The binder covers a largely helical face of the target, a GYD domain-containing protein from a Rhodospirillaceae bacterium. This surface combines small and hydrophobic side chains with exposed loop backbone and a few charges.

Target sequence: MIKMLTLAKYSPEALKGMVDNPMSRSDAVSKVFDGAGVKIHSIDFCMGDWDVVLIAEAETMDQYTAVILTIVSSGAIEDWKTYPLISDKEFTEGMKTANKLATGSAYKKPN

Starting antibody Fv: VH: EVQLVQSGAEVKKPGESLKISCKGSGYTFTDYDVGWVRQMPGKGLEWMGVIVFLFSFTRYSPSFQGQVTISADKSISTAYLQWSSLKASDTAMYYCARLNSAIIDNKAVLSLDVWGKGTTVTVSS VL: QSVLTQPPSASGTPGQRVTISCSGSSSDLFILGIYWYQQLPGTAPKLFIYRNDKRASGVPDRFSGSKSGTSASLAISGLRSEDEADYYCAAVDIRKKRYVFGTGTKVTVL

In silico complex, binder last:
């Protein structure tokens, strides 16, 4: 499973539409996410450069990409950024691997 | 049977208003968006815009922004295309089409999979 | 300006292979794939190909689509008189979030 953070900004049209017809955003999009096998961990809203913070997971990047592009293509999203999330355990294993390469190869450590 | 039924042909004069309709049947109307396509006599297909039900908004191609209004009445599964003041250059065939936003084999698919038969609009003095 | 350009016409005799090109003004038109619509004279368009190369239900297998870079094509093998129609490629421009039709190709069966 791949865990992803997506930051999104709604288009002005979509914001107006959601004010005119309010409902839970998780409930509204659950059919699309569930149909693609993408699990929503959380949908939160924020005040600043971004409107939406989505944390979700999928088996593959292709599954996640398909969901995001479906929603984006509707014109509801003006801008977005997606980041793969790395657990503390995964990051620690990556640091251990980097240490092995630095100590057990011809690679010379930068000072 | 999944279908879109459009209102009948219209003959109008410049300056008149007009509202044409597109009724969906055989499916859950709000599960799919409805797009509008113009075809001027002897010309190609032009995307006019779409009503997006998931987010409750409309989106227009730039050349149609401010020229037409796309709307719907969900209670009767009907989308509309409307002019407040027709011009002779509005003479055309107008199609509605169902936009199917699906995910197939982990790919987004955005197809116009069901079309109405069209409404002919003639604007002449 | 998002543009999908097609040759204005193509022709062949029955049994021949006809190919229609579709070239895009940017790669943004190809992210969500290319779609092909057939419009028989006096009728509404009908979806023939979705997502570059998938045939819609009921479409004969002599129709095939392909894509390479910012170019796509529709091929009709074993051309028949009933294939005489206008053919449009189409796409969603992912940046402008807008459906775009190609300029159209009239196929004539000689």
């Amino acid at each position: 499973m791949i865990k992803m953070l997506t930051l999104a900004k709604y288009s002005p049209e979509a914001l107006k539409g959601m004010v005119d017809n309010p409902m839970s955003r998780s409930d509204a999009v659950s059919k699309v996410f569930d149909g693609a096998g993408v699990k929503i961990h959380s949908i939160d809203f924020c005040m600043g450069d971004w409107d939406v913070v989505l944390i979700a997971e999928a088996e593959t990047m292709d599954q996640y990409t398909a969901v995001i592009l479906t929603i984006v293509s509707s014109g509801a999203i003006e801008d977005w950024k997606t980041y793969p999330l790395i657990s503390d355990k995964e990051f620690t294993e990556g640091m251990k691997t980097a240490n092995k390469l630095a100590t057990g190869s011809a690679y010379k450590k930068p000072n | 049977e999944v279908q879109l039924v459009q209102s009948g042909a219209e003959v109008k004069k410049p300056g008149e208003s007009l509202k044409i309709s597109c009724k969906g049947s055989g499916y859950t109307f709000t599960d799919y968006d409805v797009g509008w396509v113009r075809q001027m006599p002897g010309k190609g297909l032009e995307w006019m815009g779409v009503i997006v039900f998931l987010f409750s908004f409309t989106r227009y191609s730039p050349s149609f922004q401010g020229q037409v209004t796309i709307s719907a009445d969900k209670s009767i599964s009907t989308a509309y295309l409307q002019w407040s003041s027709l011009k002779a250059s509005d003479t055309a065939m107008y199609y509605c089409a169902r936009l199917n936003s699906a995910i197939i084999d982990n790919k987004a698919v955005l197809s116009l999979d069901v079309w109405g038969k069209g409404t002919t609009v003639t604007v002449s003095s | 300006q998002s543009v999908l350009t097609q040759p204005p016409s193509a022709s062949g005799t029955p049994g021949q292979r006809v190919t229609i090109s579709c070239s895009g003004s940017s790669s943004d038109l190809f992210i969500l794939g290319i779609y092909w619509y057939q419009q028989l004279p006096g009728t509404a368009p009908k979806l023939f190909i979705y997502r570059n190369d998938k045939r819609a239900s009921g479409v004969p297998d002599r129709f095939s689509g392909s894509k390479s870079g910012t170019s796509a094509s529709l091929a009709i093998s074993g051309l028949r008189s009933e294939d005489e129609a206008d053919y449009y490629c189409a796409a969603v421009d992912i940046r402008k979030k807008r459906y775009v039709f190609g300029t159209g190709t009239k196929v004539t069966v000689l």

Numbering runs sequentially along each chain. All structures are predicted, and every verdict on binding comes from scoring their interfaces rather than from measurement.

Initially, heavy CDR-H2 lies over target Glu13 to Ala28 and the loop around Gly75, while CDR-H3 and the light chain meet target Asp62 to Glu78. Each round mutates the best design so far, called the parent sequence.

## Round 1

Should heavy Ser56Tyr + heavy Phe57Ser + light Arg95Tyr be avoided? Yes, predicted binding drops sharply, and no reliable pose emerges.

In the parent sequence, heavy Ser56 touches target Gly17 and hydrogen-bonds to Asn21, while heavy Phe57 covers target Glu13, Ala14, Gly75 and Ala76. Swapping large and small plausibly crowds one site and empties the other. Light Arg95 has no consistent contact to lose.

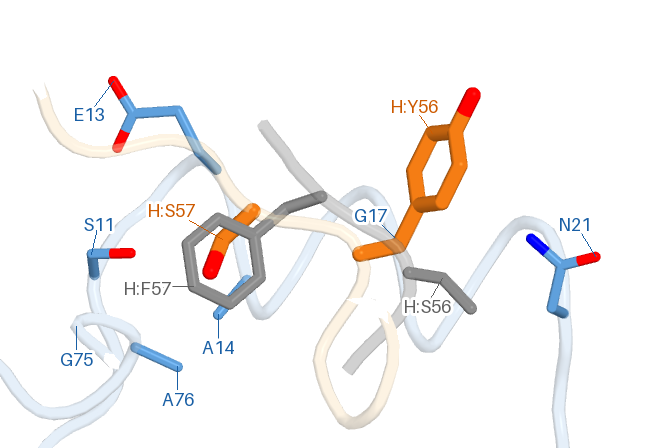
Heavy Phe57Ser and Ser56Tyr near target Glu13, Gly17, Asn21 and Ala76, with old side chains gray, new ones orange and target residues blue. Here and below, any dashes link polar atoms that lie close in one sampled model; the text counts only contacts that most of the models share.

## Round 2

Does heavy Phe55Tyr + Ser56Arg + Thr58Ser sacrifice binding strength? Yes, the predicted loss is large, and the pose becomes uncertain.

Heavy Phe55 rests against target Tyr10, Ile71 and Ala76, where an added hydroxyl may be awkward to bury. Position 56 again receives a bulky residue. Heavy Thr58 only grazes target Glu13, making it a less likely culprit.

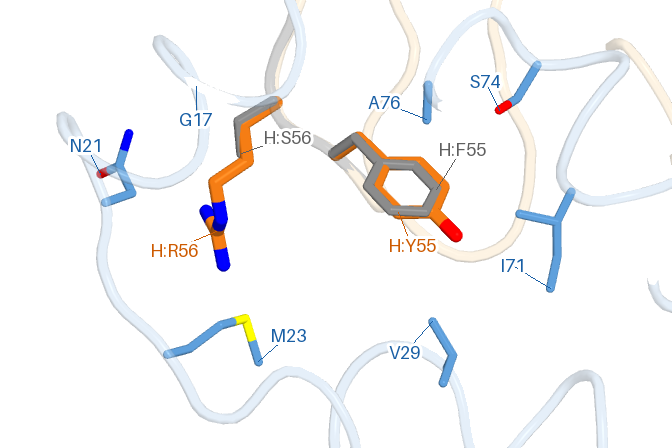
Heavy Phe55Tyr and Ser56Arg near target Gly17, Asn21, Ile71 and Ala76.

## Round 3

What happens to affinity with heavy Leu99Lys + heavy Ser101Ala + light Ile94Leu? Predicted affinity rises, and this becomes the parent sequence.

Heavy Lys99 just reaches target Ser73 and Ser74, plausible polar partners where leucine had none. Heavy Ala101 skims target Thr70 as serine did. Light Leu94 keeps target Leu69, but both it and heavy Leu110 lose packing on target Ser73. These contacts do not readily explain the gain.

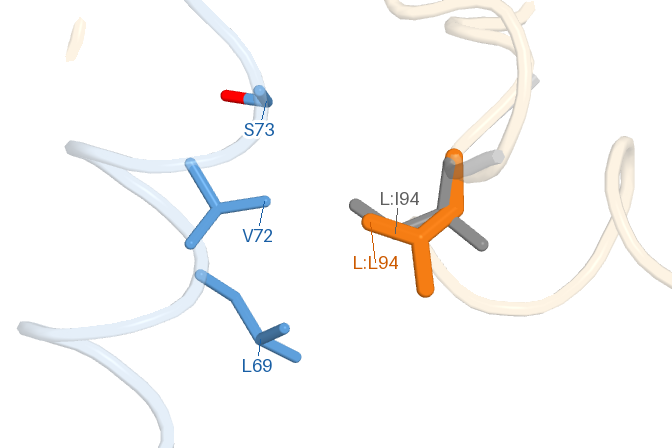
Light Ile94Leu beside target Leu69, Val72 and Ser73.

## Round 4

Were the binder to carry heavy Phe57Ile + light Asp93Lys + light Lys97Leu, how would it fare? Likely far worse than the parent sequence, without a dependable pose.

Isoleucine is hydrophobic but lacks the flat face that heavy Phe57 lays on the target. Light Lys97 touches target Gly75 and hydrogen-bonds to the backbone of Ile77 and Glu78, so that loop may suffer too. Light Asp93 has no lasting contact.

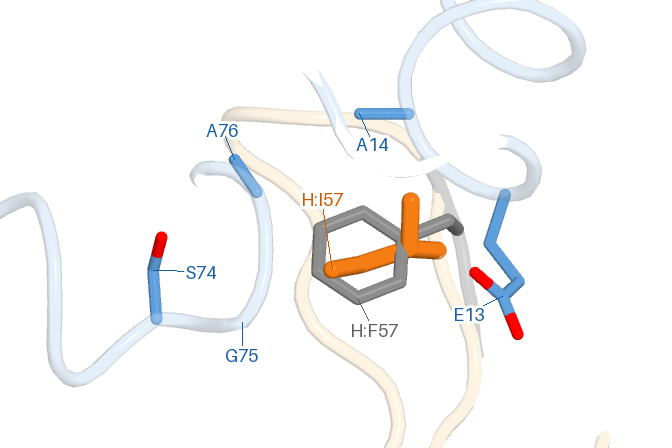
Heavy Phe57Ile near target Glu13, Ala14, Gly75 and Ala76.

## Round 5

Is heavy Leu54Tyr + Phe57Tyr + Ile103Pro better, worse or a tie? Much worse by prediction, with no convincing placement.

Three contact sites change together. Heavy Leu54 touches target Ala28 and Val29 and makes a backbone hydrogen bond to Arg25. Heavy Phe57 gains a hydroxyl. Heavy Ile103 nestles against target Ala36, Ala66 and Val67, where proline could both shrink the contact and bend CDR-H3.

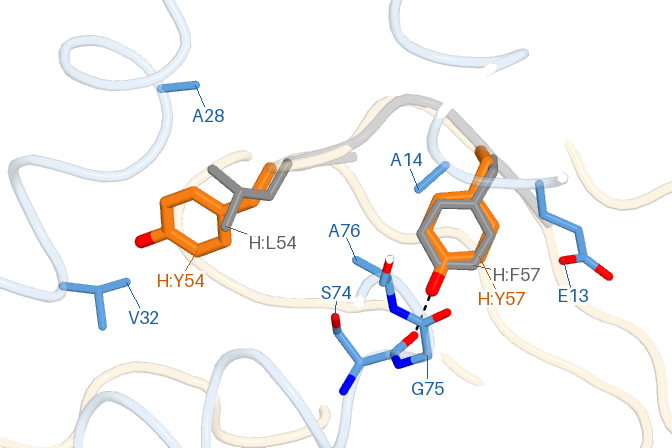
Heavy Phe57Tyr and Leu54Tyr near target Glu13, Ala14, Ala28 and Ala76.

## Round 6

Does the heavy Arg59Glu + Ala101Phe variant hold the target as well as before? No, its modelled grip is far weaker.

Heavy Arg59 forms a salt bridge with target Glu13 and touches Gly75; glutamate does neither, and like charges may repel. Heavy Phe101 reaches target Val32, Thr70, Ile71 and Ser74, but may act as a wedge: heavy Phe55 leaves target Met18, and light Lys97 loses its bond to target Glu78.

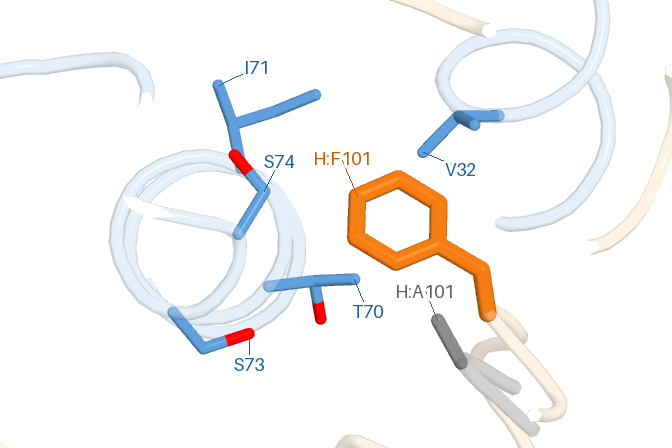
Heavy Ala101Phe among target Val32, Thr70, Ile71 and Ser74.

## Round 7

Should heavy Ala102Arg + Leu110Val be avoided? No, the pair boosts predicted binding and is carried forward.

Heavy Arg102 brushes target Thr70, which alanine did not, while heavy Val110, like leucine, only skims target Ser73. The benefit may be indirect. Heavy Arg59 and Lys99 now hydrogen-bond to the backbone of target Gly75 and Ser73 respectively, and heavy Ala108 settles on target Leu69, although CDR-H2 gives up some packing.

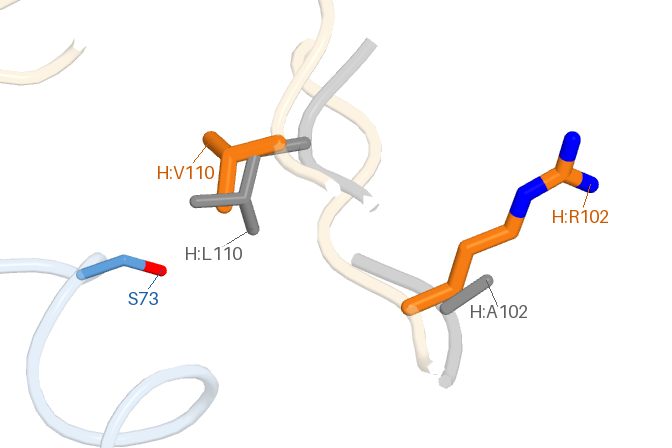
Heavy Leu110Val and Ala102Arg, shown with target Ser73.

## Round 8

Does heavy Ile103Val + Ala108Leu sacrifice binding strength? Yes, computed strength falls steeply.

One carbon shorter, heavy Val103 keeps target Ala66 but misses Val67. Heavy Leu108 adds target Thr70 to its Leu69 contact, yet heavy Asn106 leaves target Gln63 and light Leu94 leaves target Val72. An underfilled site, a displaced loop or both could be responsible.

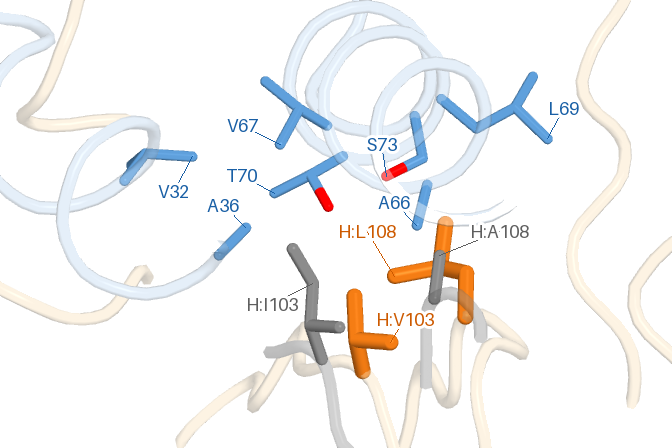
Heavy Ala108Leu and Ile103Val along target Ala66, Val67, Leu69 and Thr70.

## Round 9

What does heavy Ser56Gly + heavy Phe57Val + light Ile31Thr do to affinity? Predicted affinity falls.

Heavy Gly56 forfeits the hydrogen bond to target Asn21. Heavy Val57 meets the same residues as phenylalanine, presumably over less area. CDR-H2 appears to loosen, as heavy Leu54 loses its bond to target Arg25 and heavy Phe55 leaves target Tyr10. Light position 31 grazes target Leu69 either way.

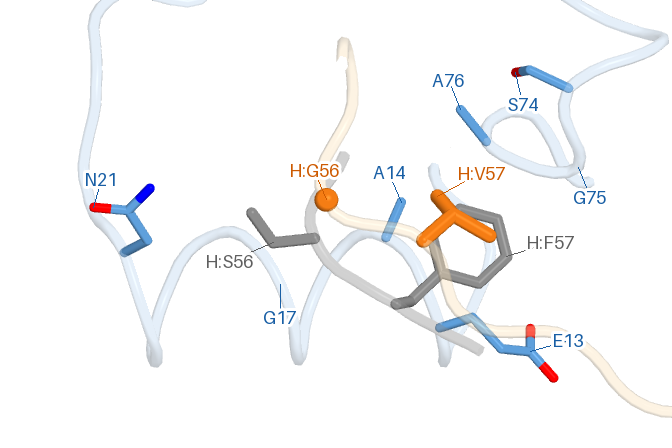
Heavy Phe57Val and Ser56Gly near target Glu13, Ala14, Gly17 and Asn21.

## Round 10

How would a binder with heavy Asp31Val + heavy Ser56Asn + light Ile31Arg fare? Likely on par with the parent sequence, which stays.

Heavy Asn56 still touches target Gly17 and Asn21, moving its hydrogen bond to the Gly17 backbone, so another compact polar residue seems acceptable. Heavy Val31 gives up the salt bridge to target Lys31 at no evident net cost. Light Arg31 merely brushes target Leu69 and Trp80.

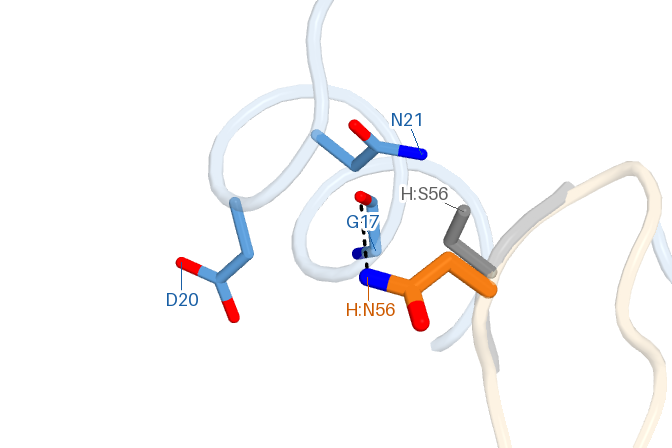
Heavy Ser56Asn beside target Gly17, Asp20 and Asn21.

## Round 11

Is light Ala56Pro + Asp93Lys + Lys97Leu better, worse or a tie? Worse, the prediction says.

Light positions 56 and 93 stay clear of the target. Light Leu97 trades target Glu78 for Ser73, removing a positive charge beside an acid. Light Arg95 gains a bond to the target Glu78 backbone and a salt bridge with Asp79, but CDR-H2 loses target Arg25 and Tyr10 contacts. Round 4, sharing two of these mutations, fares worse still, which casts suspicion on heavy Phe57Ile, although the backgrounds differ.

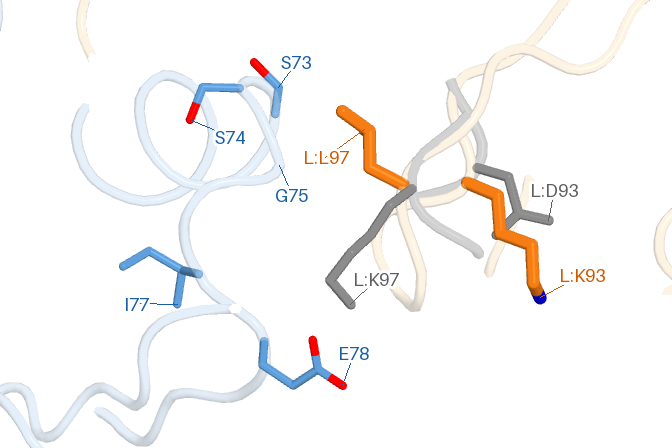
Light Lys97Leu and Asp93Lys near target Ser73, Gly75 and Glu78.

## Round 12

Does heavy Asp31Glu + Phe57Asn + Ile103Asn hold on as well as before? No, it is expected to hold far less well.

Heavy Asn57 loses target Gly75 and gains a hydrogen bond to the Ser74 backbone. Heavy Asn103 still meets target Ala66 and Val67, but burying an amide against nonpolar groups is probably costly. Heavy Glu31 drops the salt bridge to target Lys31, which round 10 suggests matters little.

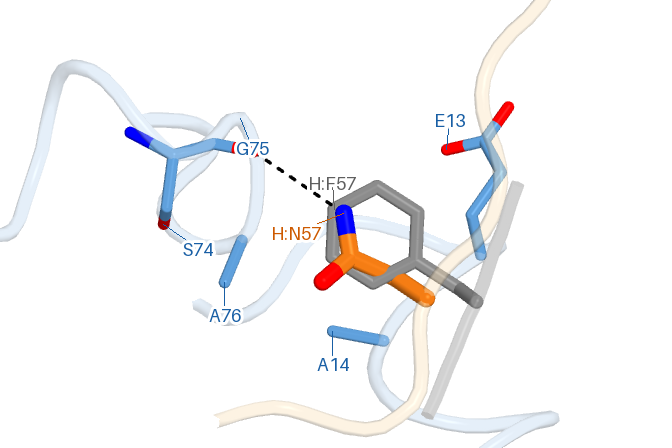
Heavy Phe57Asn near target Glu13, Ala14, Ser74 and Ala76.

## Round 13

Should heavy Val52Asp + Leu54Trp + Phe57Tyr be avoided? Yes, modelled binding drops.

Heavy Trp54 only reproduces leucine's contacts with target Arg25 and Ala28. Heavy Tyr57 hydrogen-bonds to the backbone of target Ser74 and Ala76 but lets go of Gly75. Heavy Asp52, like valine, scarcely reaches target Ser74 and may leave a charge unpaired. The extra hydrogen bonds do not rescue the combination.

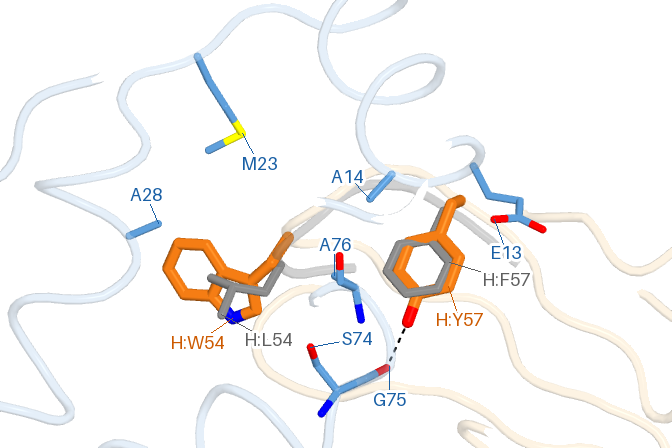
Heavy Phe57Tyr and Leu54Trp near target Glu13, Ala28, Ser74 and Ala76.

## Round 14

Does heavy Val52Ile + Leu54Pro + Phe55Ile sacrifice binding strength? Yes, the predicted loss is severe, and no pose can be trusted.

Proline may distort the heavy backbone that bonds to target Arg25. Heavy Ile55 removes the ring lying against target Tyr10, Ser74 and Ala76. Heavy Val52 is only marginally in contact, so its enlargement is harder to interpret.

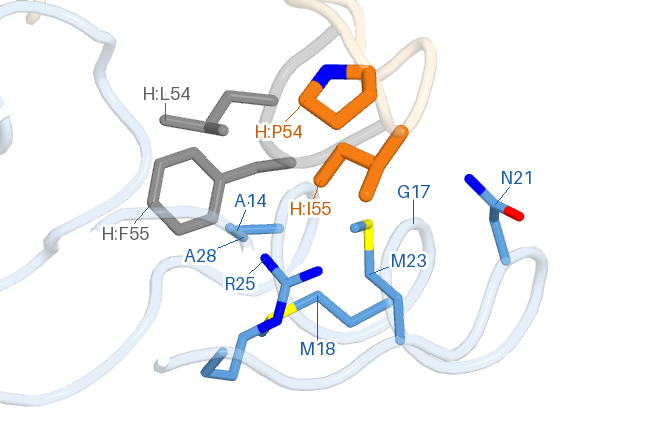
Heavy Phe55Ile and Leu54Pro, overlaid on the parent sequence's pose, near target Met18, Arg25 and Ala28.

## Round 15

What happens to affinity with heavy Leu54Phe + Phe55Trp + Asn100Ser? Computed affinity rises, making this the parent sequence.

Heavy Phe54 keeps the backbone bond to target Arg25 and extends its packing from Ala28 to Arg25 and Val29. Heavy Trp55 retains target Tyr10 and Ala76, adds Met18, Arg25 and Val29, and hydrogen-bonds to Ser74. Heavy position 100 makes no regular contact either way. Together the larger rings probably fill this hydrophobic region better, even as heavy Asp31 loses its salt bridge.

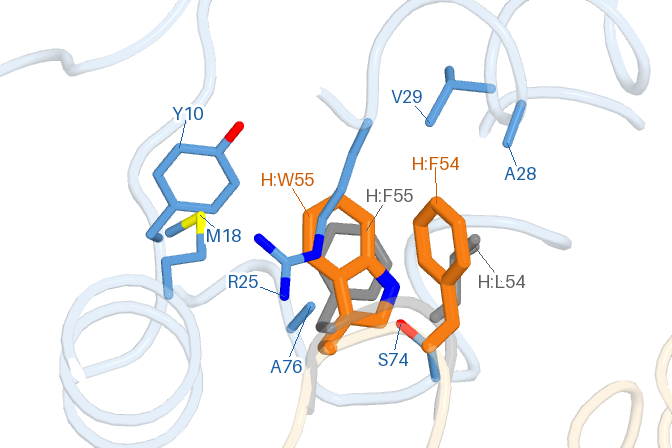
Heavy Phe55Trp and Leu54Phe among target Tyr10, Met18, Arg25, Val29 and Ser74.

## Round 16

How would heavy Ser56Lys + Phe57Pro + Asn106Leu compare with the parent sequence? Likely far worse, with the pose left unresolved.

A long side chain again replaces heavy Ser56 against target Gly17 and Asn21, while proline removes the neighboring ring and constrains CDR-H2. Heavy Leu106 puts a nonpolar group where asparagine meets target Gln63. Any of these could contribute.

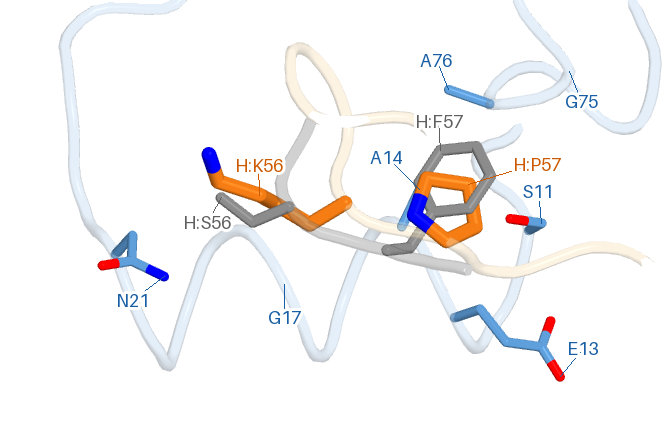
Heavy Ser56Lys and Phe57Pro near target Glu13, Gly17, Asn21 and Ala76.

## Round 17

Is light Leu94Gln + Lys97Tyr better, worse or a tie? It is predicted to be worse.

Light Tyr97 keeps target Gly75 and Glu78, adds Val72, Ile77 and Trp80, and hydrogen-bonds to the Ile77 and Glu78 backbone. However, light Gln94 abandons target Val72 and Ser73 for Trp80, and heavy Val110 also loses target Ser73. The lost packing or lysine's lost charge may outweigh the additions.

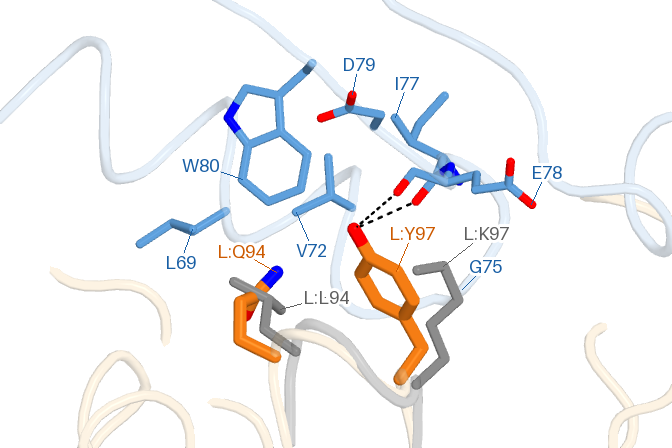
Light Lys97Tyr and Leu94Gln near target Val72, Gly75, Glu78 and Trp80.

## What this target wants

The best design comes from round 15. It carries heavy Leu54Phe + Phe55Trp + Leu99Lys + Asn100Ser + Ser101Ala + Ala102Arg + Leu110Val and light Ile94Leu. It is predicted to bind far better than the start, with a confidently modelled interface.

Final sequence: VH: EVQLVQSGAEVKKPGESLKISCKGSGYTFTDYDVGWVRQMPGKGLEWMGVIVFFWSFTRYSPSFQGQVTISADKSISTAYLQWSSLKASDTAMYYCARKSARIIDNKAVVSLDVWGKGTTVTVSS VL: QSVLTQPPSASGTPGQRVTISCSGSSSDLFILGIYWYQQLPGTAPKLFIYRNDKRASGVPDRFSGSKSGTSASLAISGLRSEDEADYYCAAVDLRKKRYVFGTGTKVTVL

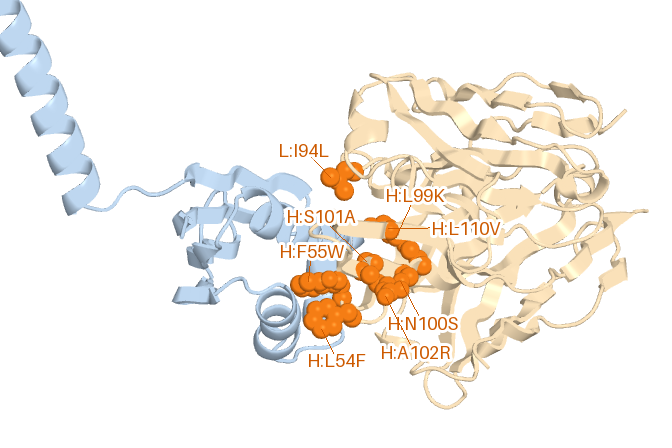
The whole final complex, with the target pale blue, the binder pale orange and side chains that differ from the start as orange spheres.

Because mutations come in groups, individual preferences remain inferences. The predictions favor an aromatic CDR-H2: heavy Phe54 and Trp55 against target Tyr10, Met18, Arg25 and Val29, and heavy Phe57 across target Ala14, Gly75 and Ala76. Heavy position 56 suits a compact polar residue, and heavy Arg59 supplies a positive partner for target Glu13.

On the neighboring helix, they favor heavy Ile103 against target Ala66 and Val67, small residues at heavy 101 and 108, and heavy Lys99 bonding to the target Ser73 backbone. Light 94 appears to suit a hydrophobic side chain by target Val72, and light 97 a lysine near target Glu78.

The predictions discourage replacing heavy Phe57 or Ile103, putting bulk at heavy 56, reversing the charge at heavy 59, and introducing proline at contact positions. Extra contacts bring no predicted gain when the same variant disturbs these anchors.